Side-chain changes in a nanobody against an ABM domain protein

The target was an ABM domain-containing protein from Terriglobales.

Target sequence: MFVLHVELKVKTGLQQALENTYREVFVPAISPQPGFQSANLLRPVEDGADYRLTLVFDNQSLQQAWVATDVHQQVWPQVESQCVGFSAIGYNTV

Starting nanobody, numbered sequentially like the target: QVQLQESGGGLVQAGGSLRLSCAASGSVSTNATMGWYRQAPGKQREFVAISYKGGAYYAGSVKGRFTISRDNAKNTVYLQMNSLEPEDTAVYYCNVEQGNDDYWGQGTQVTVSA

Predicted complex (target, then binder):
Amino acid sequence: MFVLHVELKVKTGLQQALENTYREVFVPAISPQPGFQSANLLRPVEDGADYRLTLVFDNQSLQQAWVATDVHQQVWPQVESQCVGFSAIGYNTV
Amino acid sequence: QVQLQESGGGLVQAGGSLRLSCAASGSVSTNATMGWYRQAPGKQREFVAISYKGGAYYAGSVKGRFTISRDNAKNTVYLQMNSLEPEDTAVYYCNVEQGNDDYWGQGTQVTVSA
Repeated sequence: MFVLHVELKVKTGLQQALENTYREVFVPAISPQPGFQSANLLRPVEDGADYRLTLVFDNQSLQQAWVATDVHQQVWPQVESQCVGFSAIGYNTV
Repeated sequence: QVQLQESGGGLVQAGGSLRLSCAASGSVSTNATMGWYRQAPGKQREFVAISYKGGAYYAGSVKGRFTISRDNAKNTVYLQMNSLEPEDTAVYYCNVEQGNDDYWGQGTQVTVSA
């Protein structure tokens, strides 16, 4: 399987807004995507640390297809606007 | 082991059409993705299209112009490229992903002249 880890540098004071956007906008959008397996948004235990979004797809091409969708183009900016930045690293399971 | 043989690249004028083919040797699962990526000079390789479980999925820049099709009996994927633009100029790579295995062709050059 393909696993994407997205570090989210959330704007101060927008942590709850990010969690709401994830649950109400992002999850409904990604859930029916071909090859989608799971998503988790991880709230840091330490104040001021970054959030992490973990996405699992059957393979990397299916995650690339998700990024290319019109729905991704509509919903990702809503997540991104609540962040000062983000970075992502992909992994394959062994 | 899967080996991929690409064909159909070349030089075409803007507005023209090309059809790429990629034949896979070996066993390809019906759950595998078969598709196409492309890489222009100085850019990262980018997703173009995949065929997966009877569905077809496209990058936004090629939707409506490109059509992917797959013949499972021949282990072959096709990319029909219509209304080609100079921005489509790239090396096009065939890709097969199944389980944890990731297979790539050698690439075929597509050049679209203004």

All structures, and all verdicts on whether a change helped or harmed binding, were computed rather than measured.

The first mutant changed T to N at binder position 33, in CDR1, and Y to I at position 57, in CDR2. T33 had hydrogen-bonded to target N59 and touched L62, while Y57 lay against target P34. In the prediction, the pair appeared to compromise binding, and the starting design remained the running best. N33 kept the bond but lost L62, perhaps for want of threonine's methyl group. I57 touched target P34 and A65, but binder Y52 lost its hydrogen bond to target D58.

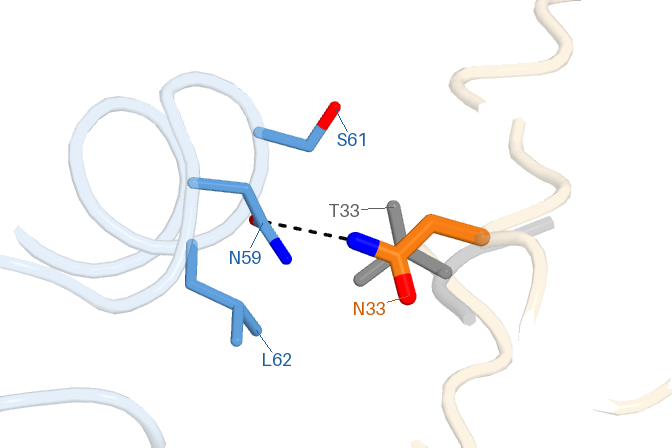
T to N at position 33 near target N59, S61 and L62, with the old side chain gray, the new one orange and target residues blue. These views use one predicted model apiece and draw its polar contacts as dashes; the text counts only contacts that most of the models share.

The next mutant altered CDR3, with E to L at position 97 and N to T at position 100. E97 had hydrogen-bonded to the backbone of target Q60 and S61 and to the S61 side chain; N100, to the backbone of target M1 and T93. Applied to the running best, these changes were predicted to disfavor binding. L97 rested against target N59, Q60 and S61, and T100 against N92, but the hydrogen bonds were gone. Simple contact probably could not replace them.

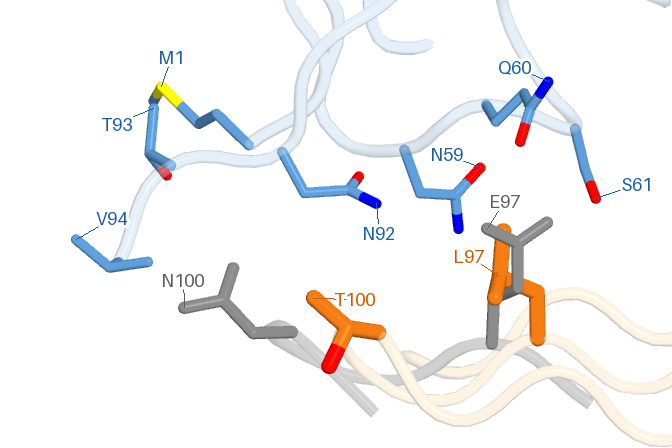
E to L at position 97 and N to T at position 100, with target M1, N59 to S61 and N92 to V94.

E to D at position 97 then shortened the side chain that bonded to target Q60 and S61, at the start of a helix. This change yielded a binder modelled as tighter, which became the running best. D97 kept those bonds and added a backbone hydrogen bond with target N59. A carboxylate suits the exposed amide groups of a helix's first turn, and the shorter one may have drawn the chains closer.

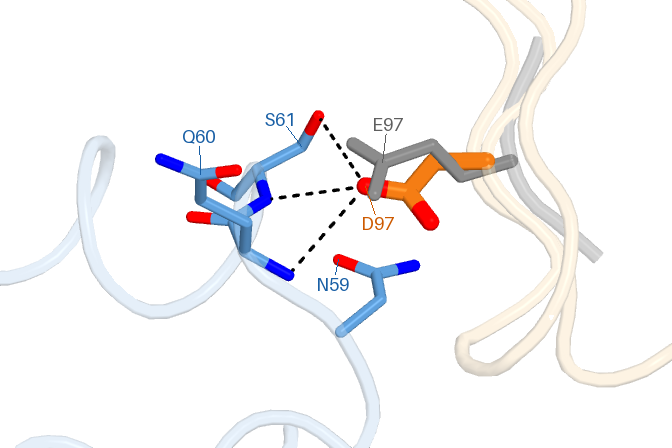
E to D at position 97, with target N59, Q60 and S61.

T to N at position 33 was next paired with G to Q at position 99, in CDR3. T33 had met target N59 and L62, while G99 only grazed target M1, D58, N59 and N92. With these changes, predicted affinity fell sharply, and no reliable complex emerged. N33 had been compatible with docking before, so suspicion fell on position 99, where glycine's small size or flexibility may have mattered.

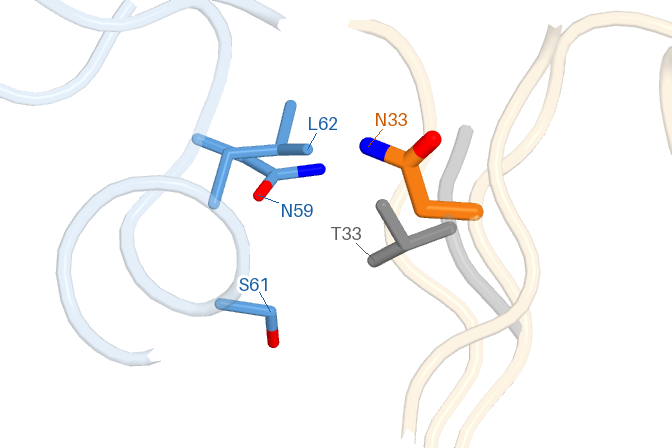
T to N at position 33, laid onto the earlier design's pose, with target N59, S61 and L62.

Another mutant combined Y to F at position 57, beside target P34, with N to W at position 100, which had bonded to target M1 and T93. In the model it looked like a worse binder than the running best. F57 still met P34, whereas W100 merely brushed T93. The lost bonds at position 100 were the likelier cause, though neither change was tested alone.

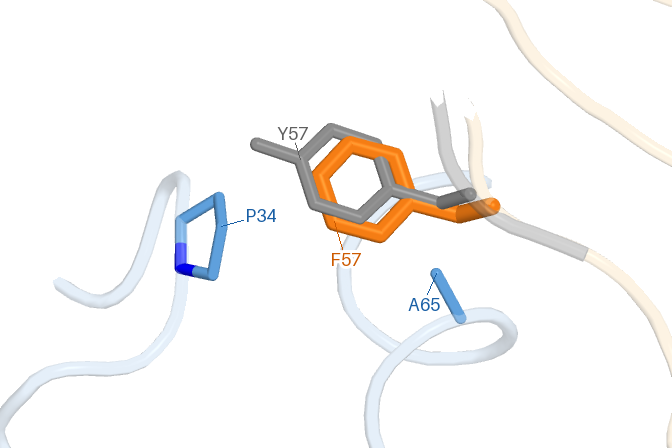
Y to F at position 57, with target P34 and A65.

A to L at position 32, in CDR1, came with N to A at position 100. A32 had scarcely reached target N59, and N100 had bonded to target M1 and T93. By computation, the pair appeared to compromise binding severely. L32 found no stable partner, A100 only skimmed target N92 and T93, and binder F47 lost target Q64. Hydrogen bonds had apparently been surrendered for little in return.

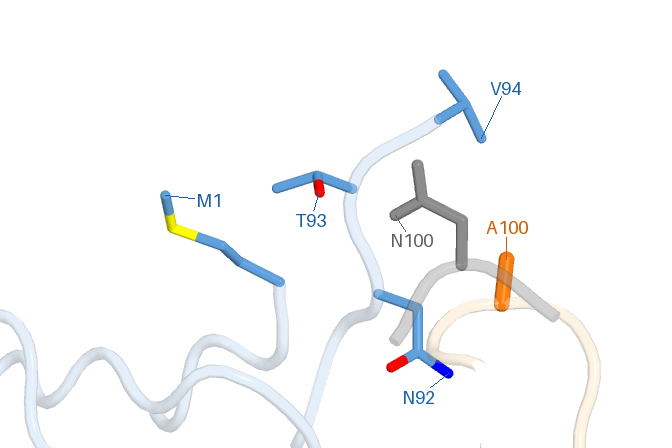
N to A at position 100, with target M1, N92, T93 and V94.

Y to G at position 52, in CDR2, removed a side chain that lay against target P34, G35 and L62 and hydrogen-bonded to D58. Applied to the running best, it was predicted to disfavor binding strongly. The nanobody no longer docked convincingly. This single change suggested that the tyrosine was an anchor, its ring covering a nonpolar patch while its hydroxyl reached the aspartate.

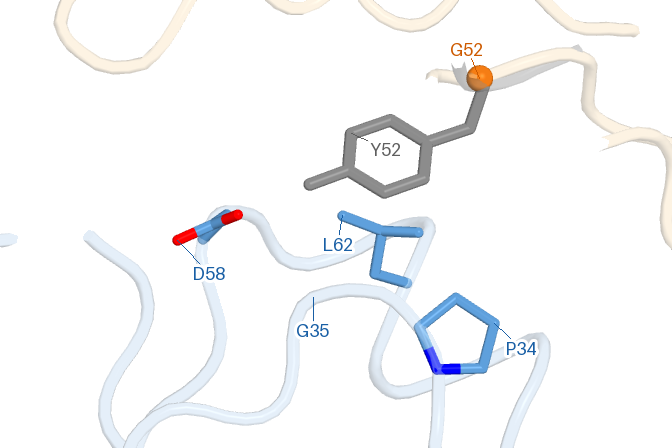
Y to G at position 52, laid onto the earlier design's pose, with target P34, G35, D58 and L62.

Y to Q at position 52, the residue bonded to target D58, was combined with D to E at position 97, which engaged target N59, Q60 and S61. The changes yielded a far looser binder in the prediction, with no dependable pose. Since E97 simply restored the starting residue, the collapse pointed to Q52. Glutamine can donate a hydrogen bond, but it lacks a ring's broad face.

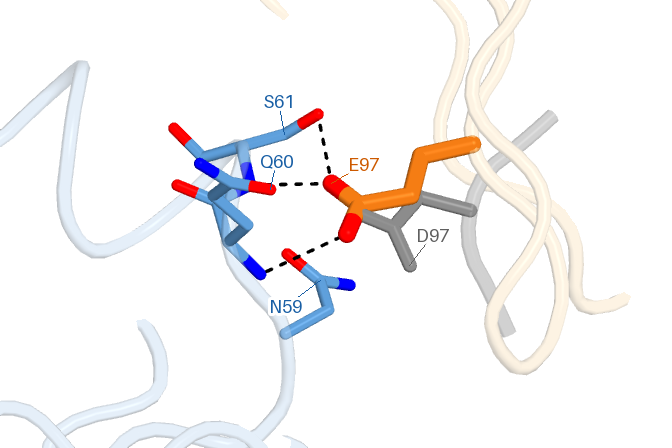
D to E at position 97, with target N59, Q60 and S61.

The following mutant changed N to R at position 31, in CDR1, and Y to Q at position 57. N31 had been at the fringe of target N59, and Y57 against target P34. Expected affinity dropped steeply. R31 made no lasting contact, Q57 met target A65 instead of P34, and binder Y52 lost its bond to target D58. That bond had also vanished in the I57 mutant, so a ring at position 57 may have helped hold Y52 in place.

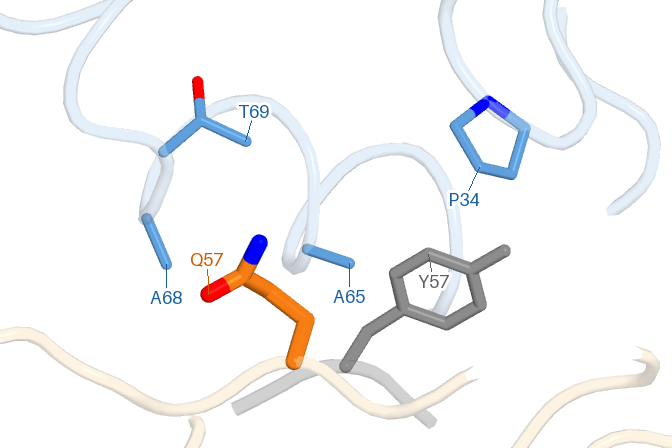
Y to Q at position 57, with target P34, A65, A68 and T69.

Y to V at position 52 and N to I at position 100 replaced the hydrogen-bonding partners of target D58 and of target M1 and T93, respectively. This mutant looked like a much worse binder than the running best, and its modelled placement was unreliable. Valine was probably too short to stand in for tyrosine, though the share due to I100 was unknown.

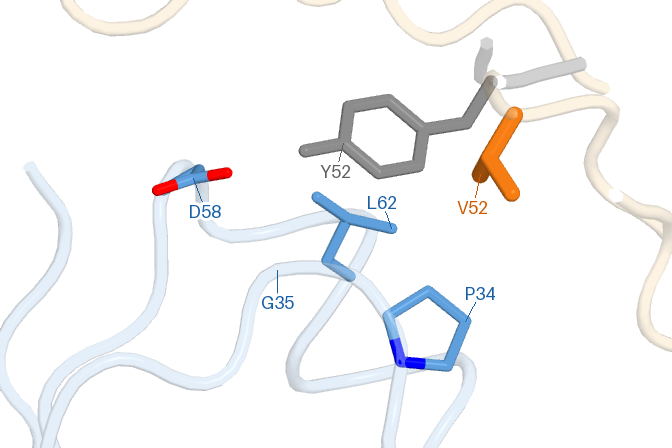
Y to V at position 52, with target P34, G35, D58 and L62.

Y to K at position 52 put a positive charge where the tyrosine had met target P34, G35, D58 and L62. In the calculation, it appeared to compromise binding badly, leaving no credible complex. Lysine could in principle pair with D58, but a flexible, charged chain was evidently a poor substitute for the ring.

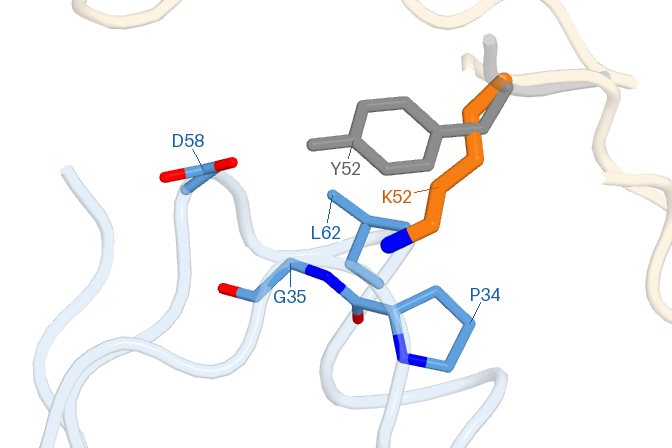
Y to K at position 52, laid onto the earlier design's pose, with target P34, G35, D58 and L62.

D to E at position 97 was then joined by N to L at position 100. D97 had bonded to target N59, Q60 and S61, and N100 to target M1 and T93. Applied to the running best, the pair was predicted to favor binding, and both changes were carried forward. E97 kept the bonds to Q60 and S61, while L100 gave up asparagine's bonds and settled against N92 on a target strand. Binder G60 gained a backbone hydrogen bond with target A68, although binder Y52 lost target P34. Because this mutant differed from the start only at position 100, leucine deserved the credit, perhaps through a snug fit against N92.

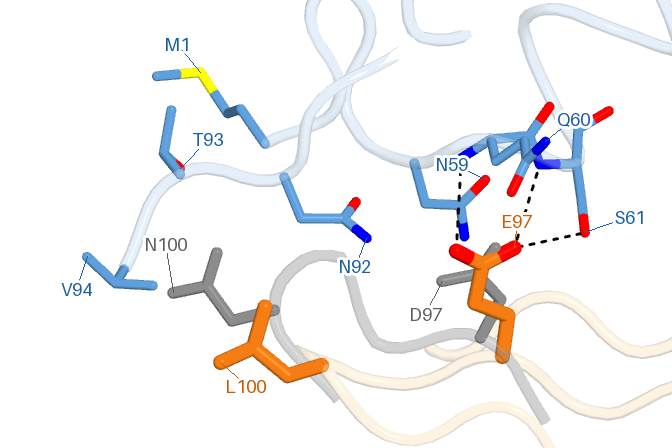
D to E at position 97 and N to L at position 100, with target M1, N59 to S61 and N92 to V94.

On this new background came T to E at position 33 and Y to Q at position 52. T33 had bonded to target N59, Y52 to target D58, and both had touched L62. The changes yielded a binder computed to be far looser, without a trustworthy pose. Losing the ring may have sufficed, and a new negative charge near D58 may have added to the harm.

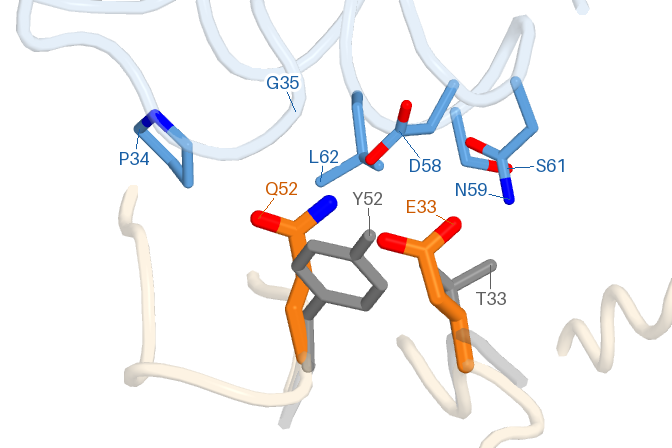
Y to Q at position 52 and T to E at position 33, laid onto the earlier design's pose, with target P34, G35, D58, N59, S61 and L62.

Y to V at position 52 was also tried with Y to F at position 57. These tyrosines had met target D58 and L62, and target P34, respectively. Predicted affinity decreased greatly, and the binding position became uncertain. F57 had preserved its contact in an earlier mutant, making V52 the likelier cause.

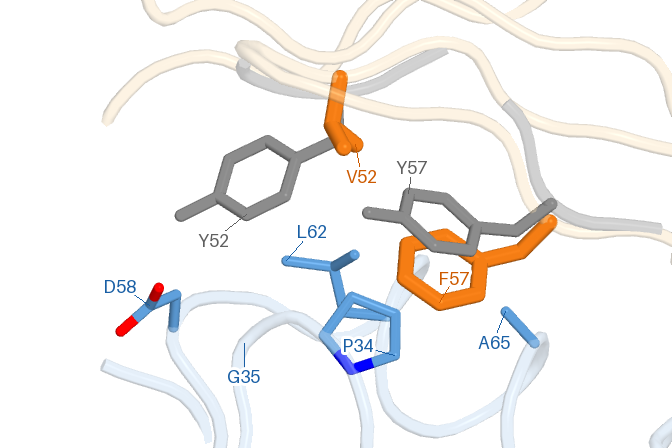
Y to V at position 52 and Y to F at position 57, laid onto the earlier design's pose, with target P34, G35, D58, L62 and A65.

A further mutant enlarged CDR2 residues, with Y to W at position 57, against target P34, and A to I at position 59, just within reach of target A68. It looked like a much worse binder in the model, which found no convincing arrangement. Either larger side chain might have crowded the interface, but no contacts were available to show this.

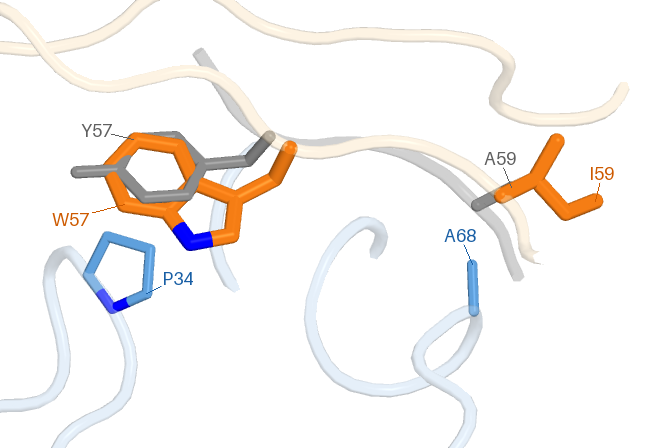
Y to W at position 57 and A to I at position 59, with target P34 and A68.

In CDR3, N to S at position 95 accompanied L to S at position 100. N95 had hydrogen-bonded to target S61, and L100 had rested against target N92. According to the prediction, the pair appeared to compromise binding. S95 held no consistent contact, S100 only brushed target T93, and the bond between binder G60 and target A68 disappeared. Both serines were probably too short to reach the former partners.

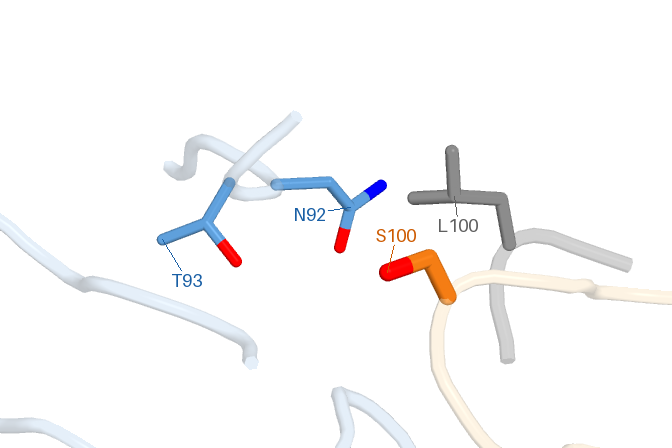
L to S at position 100, with target N92 and T93.

I to Q at position 50, in CDR2, replaced a side chain lying against S61 on the target helix. Applied to the running best, it was predicted to disfavor binding heavily, and no secure pose was found. A polar amide was presumably costly to bury where a hydrocarbon side chain had fitted.

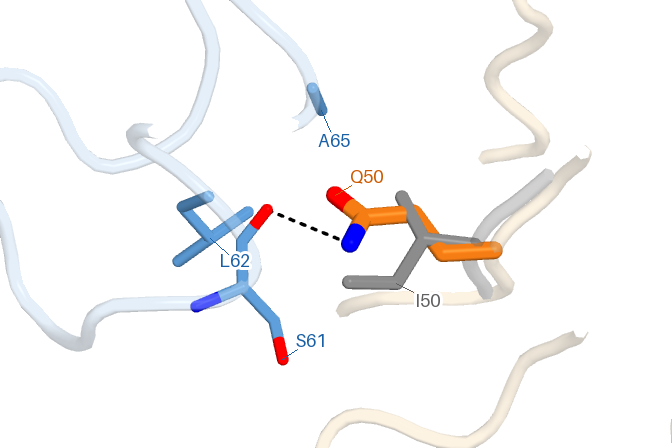
I to Q at position 50, with target S61, L62 and A65.

I to L at position 50, against target S61, was paired with L to Y at position 100, against target N92. These changes yielded a binder modelled as looser. L50 touched target S61, L62 and A65, but Y100 made only glancing contact with target N92 and T93. Like tryptophan before it, the ring seemed to fit poorly there, although a cost from L50 could not be excluded.

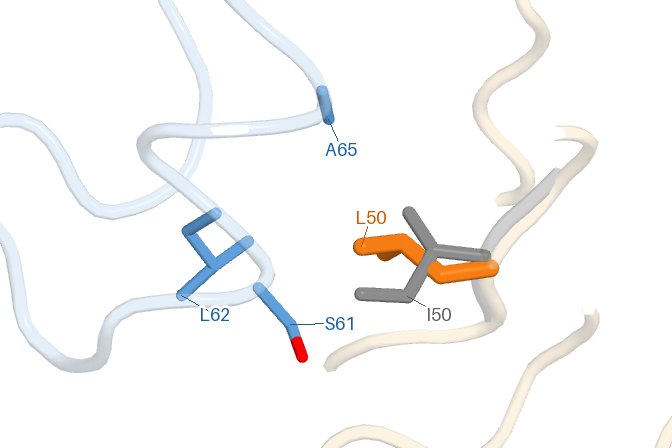
I to L at position 50, with target S61, L62 and A65.

The best design overall was the mutant with E97 restored and N to L at position 100. It was predicted to bind better than the start, with moderate confidence in its interface.

Final sequence: QVQLQESGGGLVQAGGSLRLSCAASGSVSTNATMGWYRQAPGKQREFVAISYKGGAYYAGSVKGRFTISRDNAKNTVYLQMNSLEPEDTAVYYCNVEQGLDDYWGQGTQVTVSA

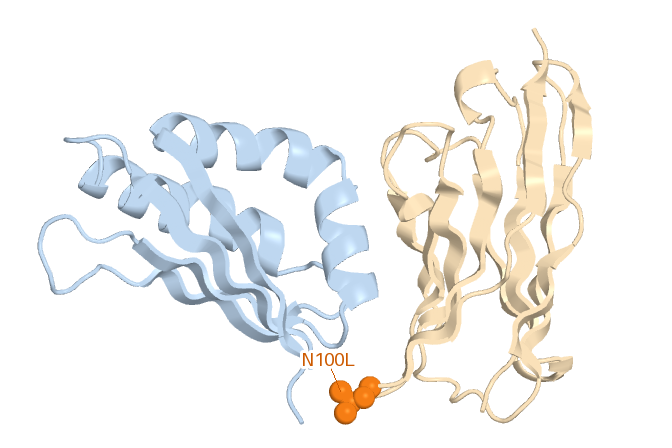
The whole final complex, with the target pale blue, the binder pale orange and the side chain differing from the start as orange spheres.

The predictions favored a binder that gripped the target helix from Q60 to A68 and its neighboring loops. They called for tyrosine at binder position 52, against target D58 and L62; an acid at position 97, bonding to target Q60 and S61; and nonpolar isoleucine at position 50. At position 100 they favored leucine against target N92. Aspartate beat glutamate at position 97 alongside N100, but was never tried with L100.

The favored design also kept binder T33 bonded to target N59, binder N95 bonded to target S61, and binder Y57 against target P34, though none was changed alone. Framework residues Y37, F47 and G60, never varied, met the helix. The predictions argued most clearly against removing the ring at position 52 or putting a polar amide at position 50. On weaker evidence from paired changes, they discouraged losing the acid at position 97, very small or aromatic side chains at position 100, and added bulk at positions 31, 32, 57, 59 and 99.